# Replacements in an antibody Fv against the trigger factor FKBP-type domain

The target is the FKBP-type PPIase domain of trigger factor from Maridesulfovibrio salexigens.

Target sequence: GELASVTFSAEMDGEPIPGVQADNFDLPIGEGHSLEEFEEFVKTLKAGESGETDITFPEDFINSDLAGKTATMKVTVHAVKERKMP

Starting Fv, numbered sequentially along each chain: VH: QVQLVESGGGVVRPGRSLRLSCAASGFTFSDYMMNWVRQAPGKGLEWVAYISRNKSRKYYRDSVKGRFTISRDDSKNTLYLQMNSLRTEDTAVYYCARDYAVSTSKKKKPKTGQVWGLGTTVTVSS VL: DIVMTQSPLSLSVTPGEPASISCRSSQSNFHPLIEDLFDWYLQKPGHSPQLLIYLASNRASGVPDRFSGSGSGTEYTLKISRVEAEDVGVYYCMQILKRPMTFGQGTKLEIK

A model of the two together, with the target as the first chain:
């Protein structure tokens, strides 16, 4: 597995979504996490690249403010790392 | 404040039916996914069924699929479990459980936490 | 289904001494947009389960600070710094990342 060091934020209708953001977060790639669309988009970016994509959250997503809605995710990939075994 | 109260349990013979109800109060019921969880005498906790907020998704434990039906009436703040073709292995205390939700305006903490009801006892015996 | 495995399944503790319960998950319970969707519960004798720790490390309202949770991903630990008589019961870990939600087998805590 690989890890991508990412900074991301989200907005809806042009407004930032509080609490949906991370700075220099090591995101596991390809491990079957619950938001595959987000992981797949991150895979399209190289280190140093930024991009935006629309992500639609499942109706039963645990964050009730996002459930069933589409947000624009803004992502910067800082580095791609190999996961080290403990 | 926040409360879930189950009812409808009882003692029945195998093959019979029971309908469990869970009355919710103190929160906006329609905002939450809901579950039934059971606990056989002397045993651990076992998930039984799940229903989403808008009822579009329902899931069941394999051993109850086809026999149990989860439903909700948001106008009455009530969750239901229709239990048909009951078997002795269905004997348990049944709990209604509210999934918690997180808010974008908080540091990923649940607003109200997860809530369990008081339980209702179902005994299936010959 | 995500399988949750608790260790130990039984503890006998002298009052005032620490206790530690581990929970291992068959897959990660970490959600990149939320955090660990993982809770600890205590079921006291004759009662329904009560929430102790939510999102791996946050104490629920009214839970004493002698309880703490740690861990992430596939490994989680509940610690009680000094066990008291009121802590008797069965402790369950639980994941809520994927449906159906699943539980550990339970760890029974008793006083020596």
């Amino acid at each position: 597995g690989e890890l991508a060091s990412v900074t991301f934020s989200a907005e809806m209708d042009g407004e930032p979504i509080p609490g949906v953001q991370a700075d220099n977060f090591d995101l596991p790639i390809g491990e079957g996490h619950s938001l595959e669309e987000f992981e797949e988009f991150v895979k399209t970016l190289k280190a140093g690249e930024s991009g935006e994509t629309d992500i639609t959250f499942p109706e039963d997503f645990i964050n009730s403010d996002l459930a069933g809605k589409t947000a624009t995710m803004k992502v910067t990939v800082h580095a791609v790392k190999e996961r080290k075994m403990p | 404040q926040v409360q879930l109260v189950e009812s409808g349990g009882g003692v029945v013979r195998p093959g019979r039916s029971l309908r469990l109800s869970c009355a919710a109060s103190g929160f906006t019921f329609s905002d939450y996914m809901m579950n039934w969880v059971r606990q056989a005498p002397g045993k651990g906790l076992e998930w039984v069924a799940y229903i989403s907020r808008n009822k579009s998704r329902k899931y069941y434990r394999d051993s109850v699929k086809g026999r149990f039906t989860i439903s909700r009436d948001d106008s009455k703040n009530t969750l239901y479990l229709q239990m048909n073709s009951l078997r002795t292995e269905d004997t348990a205390v049944y709990y209604c459980a509210r999934d918690y939700a997180v808010s974008t305006s908080k540091k990923k903490k649940p607003k109200t936490g997860q809530v369990w009801g008081l339980g209702t006892t179902v005994t299936v015996s010959s | 289904d995500i399988v949750m495995t608790q260790s130990p399944l039984s503890l006998s503790v002298t009052p005032g001494e620490p206790a530690s319960i581990s929970c291992r998950s068959s897959q990660s319970n970490f959600h990149p947009l939320i955090e660990d969707l993982f809770d600890w519960y205590l079921q006291k004798p004759g009662h329904s389960p009560q929430l102790l720790i939510y999102l791996a490390s946050n104490r629920a309202s009214g839970v004493p600070d002698r309880f703490s949770g740690s861990g992430s991903g596939t490994e989680y630990t509940l610690k009680i710094s000094r066990v008291e008589a009121e802590d008797v019961g069965v402790y369950y870990c639980m994941q809520i990342l994927k449906r159906p939600m699943t539980f550990g087998q339970g760890t029974k805590l008793e006083i020596k």

All structures and binding effects described here are computed, and none has been measured.

## 1. Light Ile34→Asp

Light Ile34→Asp decreases predicted affinity relative to the starting design. In CDR-L1, the isoleucine rests against target Phe61 and Ile62, whereas the mutant cannot be placed reliably on the target. A carboxylate probably pays too much to shed its water beside these nonpolar side chains.

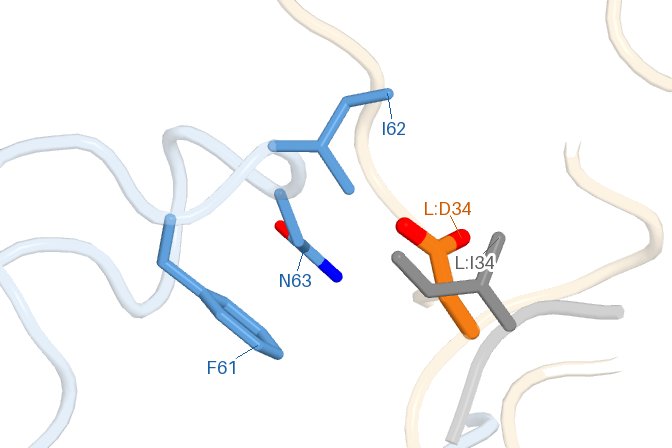
Light Ile34→Asp near target Phe61 and Ile62, with the old side chain gray, the new one orange and target residues blue. The close-ups each come from a single predicted structure, whose polar contacts are dashed; the description keeps to bonds found in a majority of the models.

## 2. Light Leu33→Phe

With light Leu33→Phe, predicted affinity increases greatly, and this mutant becomes the running best. The CDR-L1 leucine sits among target Phe8, Leu35 and Phe57. Phenylalanine keeps those neighbors and also reaches target Val20, Phe38, Phe61 and Met73. The larger ring appears to fill this aromatic-rich pocket better, outweighing the contact that light Pro32 loses with target Leu27.

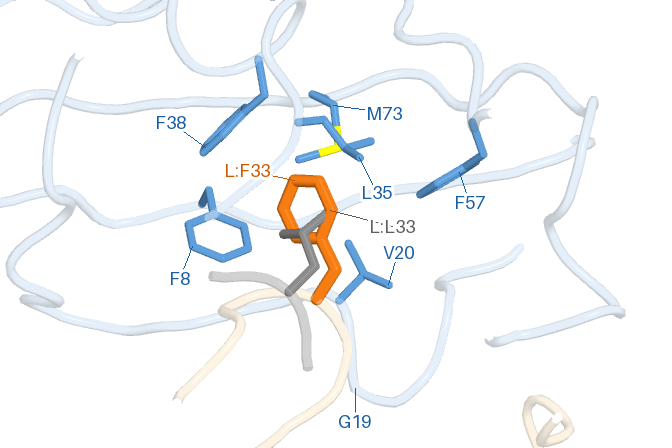
Light Leu33→Phe among target Phe8, Val20, Leu35, Phe38, Phe57 and Met73.

## 3. Heavy Thr104→His

Heavy Thr104→His is disfavored by the calculation. The backbone of this CDR-H3 threonine hydrogen-bonds to target Asp65, while histidine only grazes target Asn63 and Asp65. The bulky ring may prevent the loop from settling close enough to make that bond.

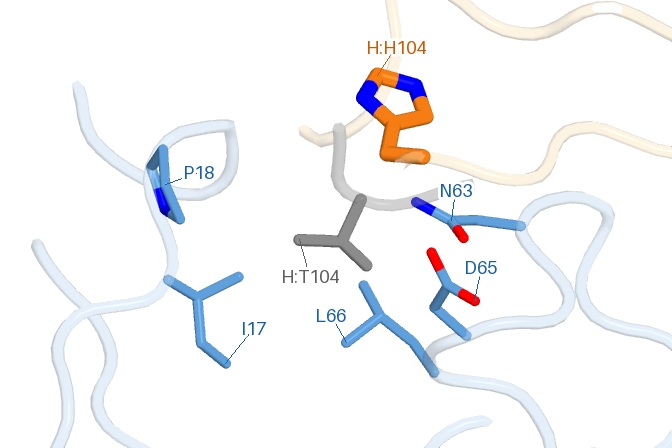
Heavy Thr104→His beside target Pro18, Asn63 and Asp65.

## 4. Heavy Ala101→Gln

Heavy Ala101→Gln is predicted to be advantageous and joins the running best. Alanine in CDR-H3 hardly reaches target Ile62 and Ser64, but glutamine lies against that serine. Its longer, polar side chain plausibly closes a gap at a polar patch. Elsewhere, heavy Ser52 gains contact with target Asp60.

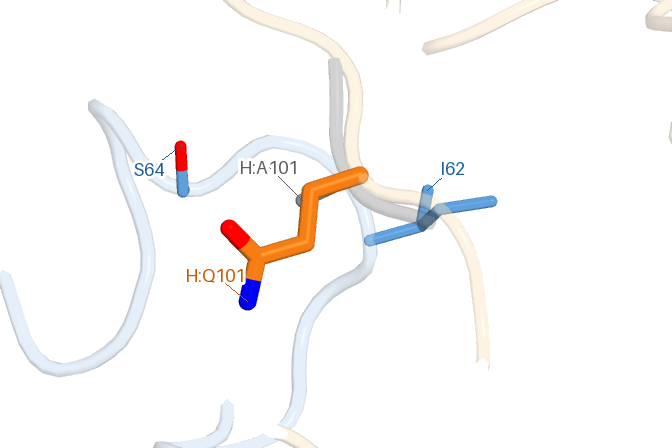
Heavy Ala101→Gln beside target Ile62 and Ser64.

## 5. Light Phe33→Leu

Predicted affinity decreases sharply with light Phe33→Leu. The ring that fills the pocket around target Phe8, Phe38 and Met73 is gone, and no dependable bound arrangement emerges. This agrees with mutant 2 and suggests that the pocket needs size or aromatic shape as well as hydrophobicity.

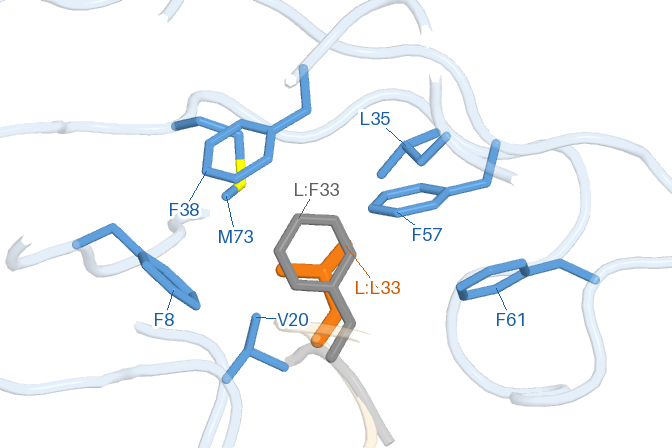
Light Phe33→Leu among target Phe8, Val20, Leu35, Phe38 and Met73.

## 6. Light Phe30→Val and light Phe33→Ser

Together, light Phe30→Val and Phe33→Ser are predicted to be severely damaging. In the running best, light Phe30 leans on target Phe25 and light Phe33 occupies the pocket. Without these rings, the binding geometry is uncertain. A small polar serine seems a poor fit for the pocket, but the two effects cannot be separated.

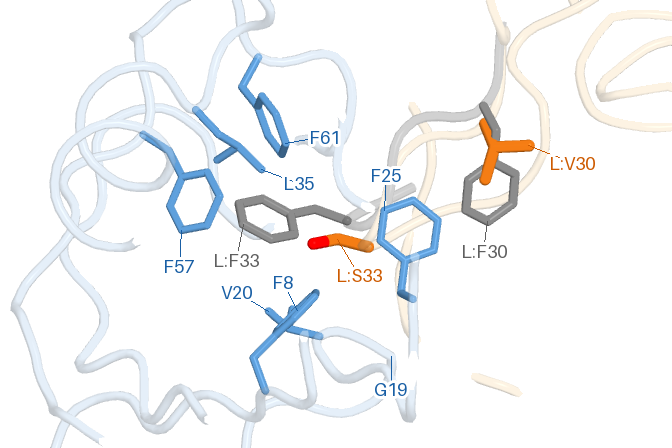
Light Phe30→Val and Phe33→Ser with target Phe8, Phe25, Leu35 and Phe57.

## 7. Light Leu97→Arg

The calculation disfavors light Leu97→Arg. The CDR-L3 leucine touches target His33. Arginine does too, and adds hydrogen bonds to the backbone of target Gly32 and His33, while heavy Ser52 loses contact with target Asp60. The new bonds may not repay the cost of desolvating and immobilizing a long, charged side chain.

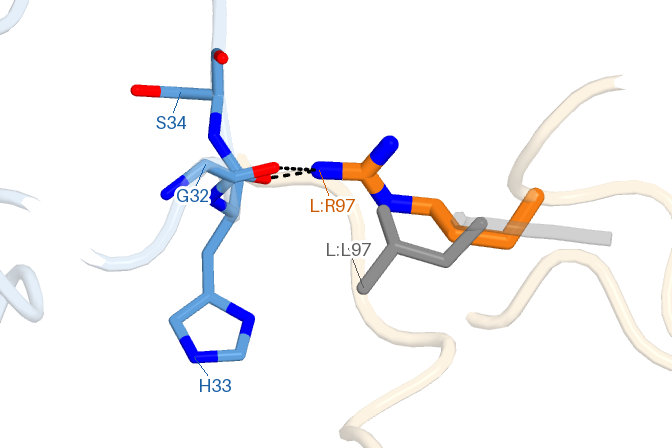
Light Leu97→Arg near target Gly32, His33 and Ser34.

## 8. Heavy Val102→Ile

Heavy Val102→Ile leaves predicted affinity essentially unchanged, so valine stays. Both residues pair their CDR-H3 backbone with that of target Ile62 and Ser64 and contact target Ile62 and Asn63, although a further hydrogen bond to that serine disappears. The grip seems to depend largely on the main chain, leaving little for an extra methyl group to add.

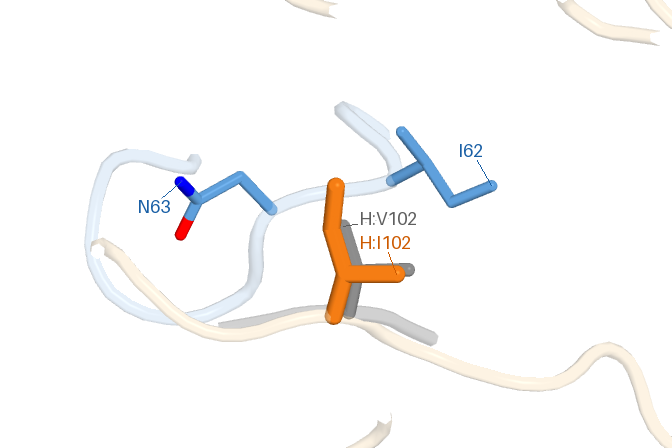
Heavy Val102→Ile beside target Ile62 and Asn63.

## 9. Light Ile34→Leu

Light Ile34→Leu is predicted to be damaging. Both isomers lie against target Phe61 and Ile62, so the contacts do not explain the result. Isoleucine's branching near the backbone may suit the local shape better.

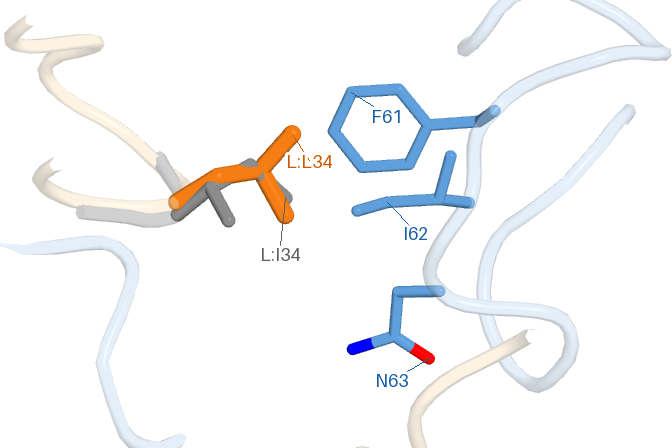
Light Ile34→Leu near target Phe61, Ile62 and Asn63.

## 10. Heavy Met33→Asn and light Pro32→Ile

Combining heavy Met33→Asn with light Pro32→Ile increases predicted affinity, and both enter the running best. In CDR-H1, asparagine keeps methionine's contact with target Asp60, and its amide adds a hydrogen bond to that residue's backbone.

In CDR-L1, proline touches target Phe8, Phe25 and Ser34. Isoleucine additionally reaches target Ala22 and Leu27 and forms a main-chain hydrogen bond with target His33, possibly through the NH that proline lacks. Light Phe30 and His31 also engage target His33. In exchange, light His31 and Phe33 lose target Phe61, and light Phe33 loses target Phe57. Either replacement, or both, could account for the gain.

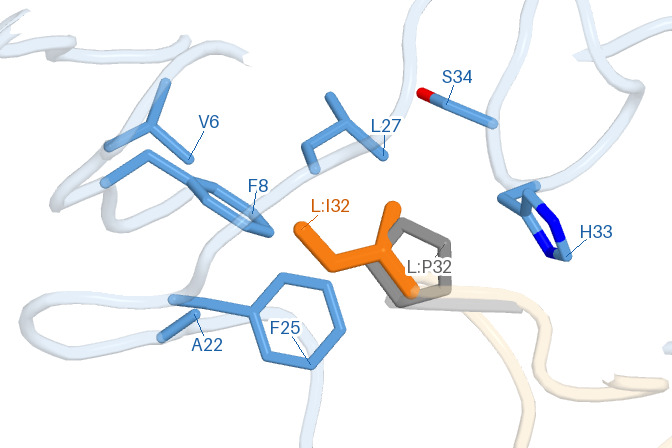
Light Pro32→Ile among target Phe8, Ala22, Phe25, Leu27, His33 and Ser34.

## 11. Heavy Thr104→Ile

Heavy Thr104→Ile is predicted to be tolerated, with no clear gain, and is not kept. Threonine now touches target Pro18, hydrogen-bonds to target Asn63 and holds target Asp65 through its backbone. Isoleucine gives up the bond to the asparagine but adds packing against target Asp65 and Leu66, and light Lys98 gains a salt bridge with target Glu31. These changes appear to cancel.

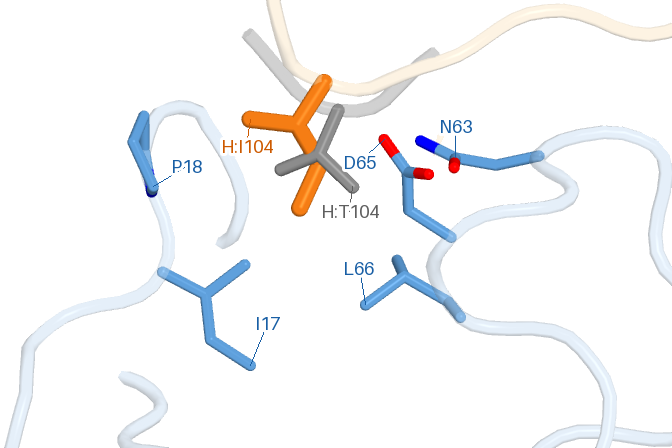
Heavy Thr104→Ile near target Pro18, Asn63, Asp65 and Leu66.

## 12. Heavy Thr104→Asn

Predicted affinity holds about level with heavy Thr104→Asn, and threonine remains. Asparagine preserves the hydrogen bonds and trades packing on target Pro18 for target Asp65 and Leu66. Light Lys98 again pairs with target Glu31, and light His31 regains target Phe61. Isoleucine and asparagine both retain the backbone bond that histidine loses in an earlier background, so that bond may matter more than side-chain polarity.

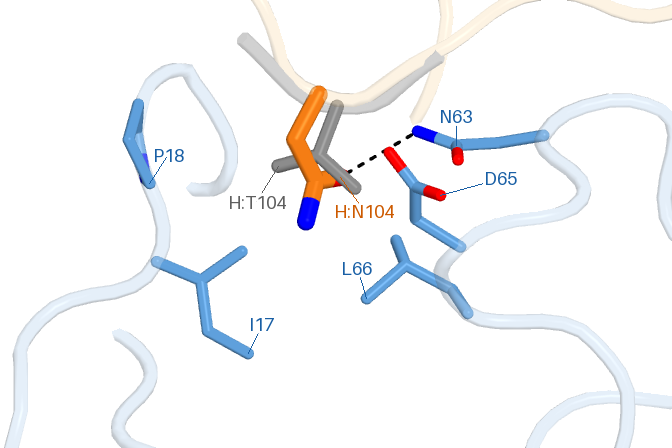
Heavy Thr104→Asn near target Pro18, Asn63, Asp65 and Leu66.

## 13. Light His31→Ser

Light His31→Ser is strongly disfavored by the calculation. The CDR-L1 histidine lies against target His33 and Ser34, whereas serine only skims target His33. Farther away, heavy Asn54 and Thr104 lose packing, and heavy Lys111 loses its salt bridge with target Asp65. New hydrogen bonds from heavy Val102, heavy Ser103 and light Gln27 do not compensate. The ring may help seat the whole Fv.

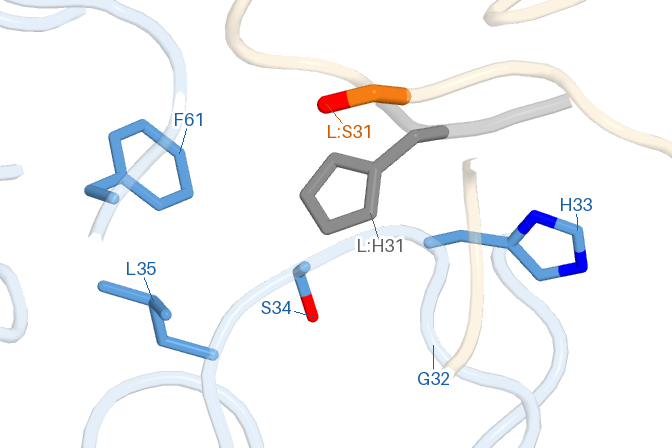
Light His31→Ser beside target His33, Ser34 and Phe61.

## 14. Light Ser28→Gly

Light Ser28→Gly is neutral in the calculation and is not carried forward. Either residue in CDR-L1 merely brushes target His33, which may be why removing the side chain matters little. Light Phe30 and His31 gain some packing, while light Lys98 loses its hydrogen bond to the backbone of target Glu31.

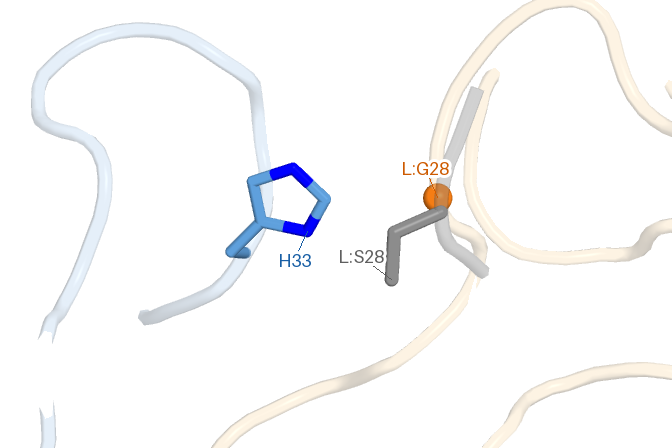
Light Ser28→Gly near target His33.

## 15. Light Met101→Arg

With light Met101→Arg, predicted affinity stays about the same, and the running best stands. Neither side chain at this CDR-L3 position makes lasting contact with the target. Added packing by light His31, Phe33 and Leu37 brings no evident benefit.

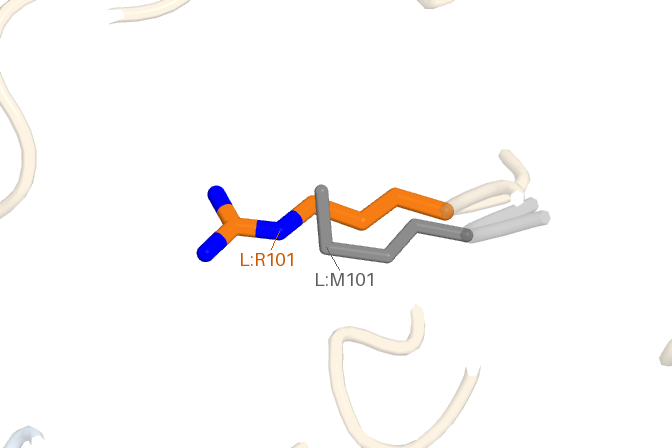
Light Met101→Arg, with no target residue close enough to draw.

## The final design and what the target wants

The overall best is mutant 10, carrying heavy Met33→Asn and Ala101→Gln with light Pro32→Ile and Leu33→Phe. Its predicted affinity is far above that of the start, and its interface is modelled with confidence.

Final sequence: VH: QVQLVESGGGVVRPGRSLRLSCAASGFTFSDYNMNWVRQAPGKGLEWVAYISRNKSRKYYRDSVKGRFTISRDDSKNTLYLQMNSLRTEDTAVYYCARDYQVSTSKKKKPKTGQVWGLGTTVTVSS VL: DIVMTQSPLSLSVTPGEPASISCRSSQSNFHIFIEDLFDWYLQKPGHSPQLLIYLASNRASGVPDRFSGSGSGTEYTLKISRVEAEDVGVYYCMQILKRPMTFGQGTKLEIK

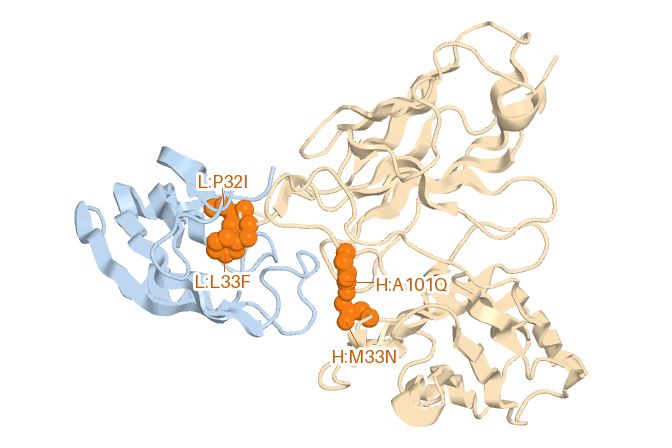
The final complex, with the target pale blue, the binder pale orange and side chains that differ from the start as orange spheres.

On the light chain, the predictions favor a CDR-L1 that closely fits the target's hydrophobic surface. That means an aromatic Phe33 in the pocket, Ile34 against target Phe61 and Ile62, and the His31 ring against target His33 and Ser34. Light Phe30 and Ile32 cover target Phe25, though neither position is tested alone.

On the heavy chain, the favored design is more polar. Its Asn33, Tyr50, Arg53 and Arg57 meet target Glu59 and Asp60 with hydrogen bonds and salt bridges. Glutamine is preferred to alanine at heavy 101. Heavy 102 and 104 accept some variation where their backbone bonds to the target's Ile62–Asp65 stretch largely survive.

The predictions argue against shrinking light His31 or Phe33, putting aspartate or even leucine at light 34, and placing arginine at light 97 or histidine at heavy 104.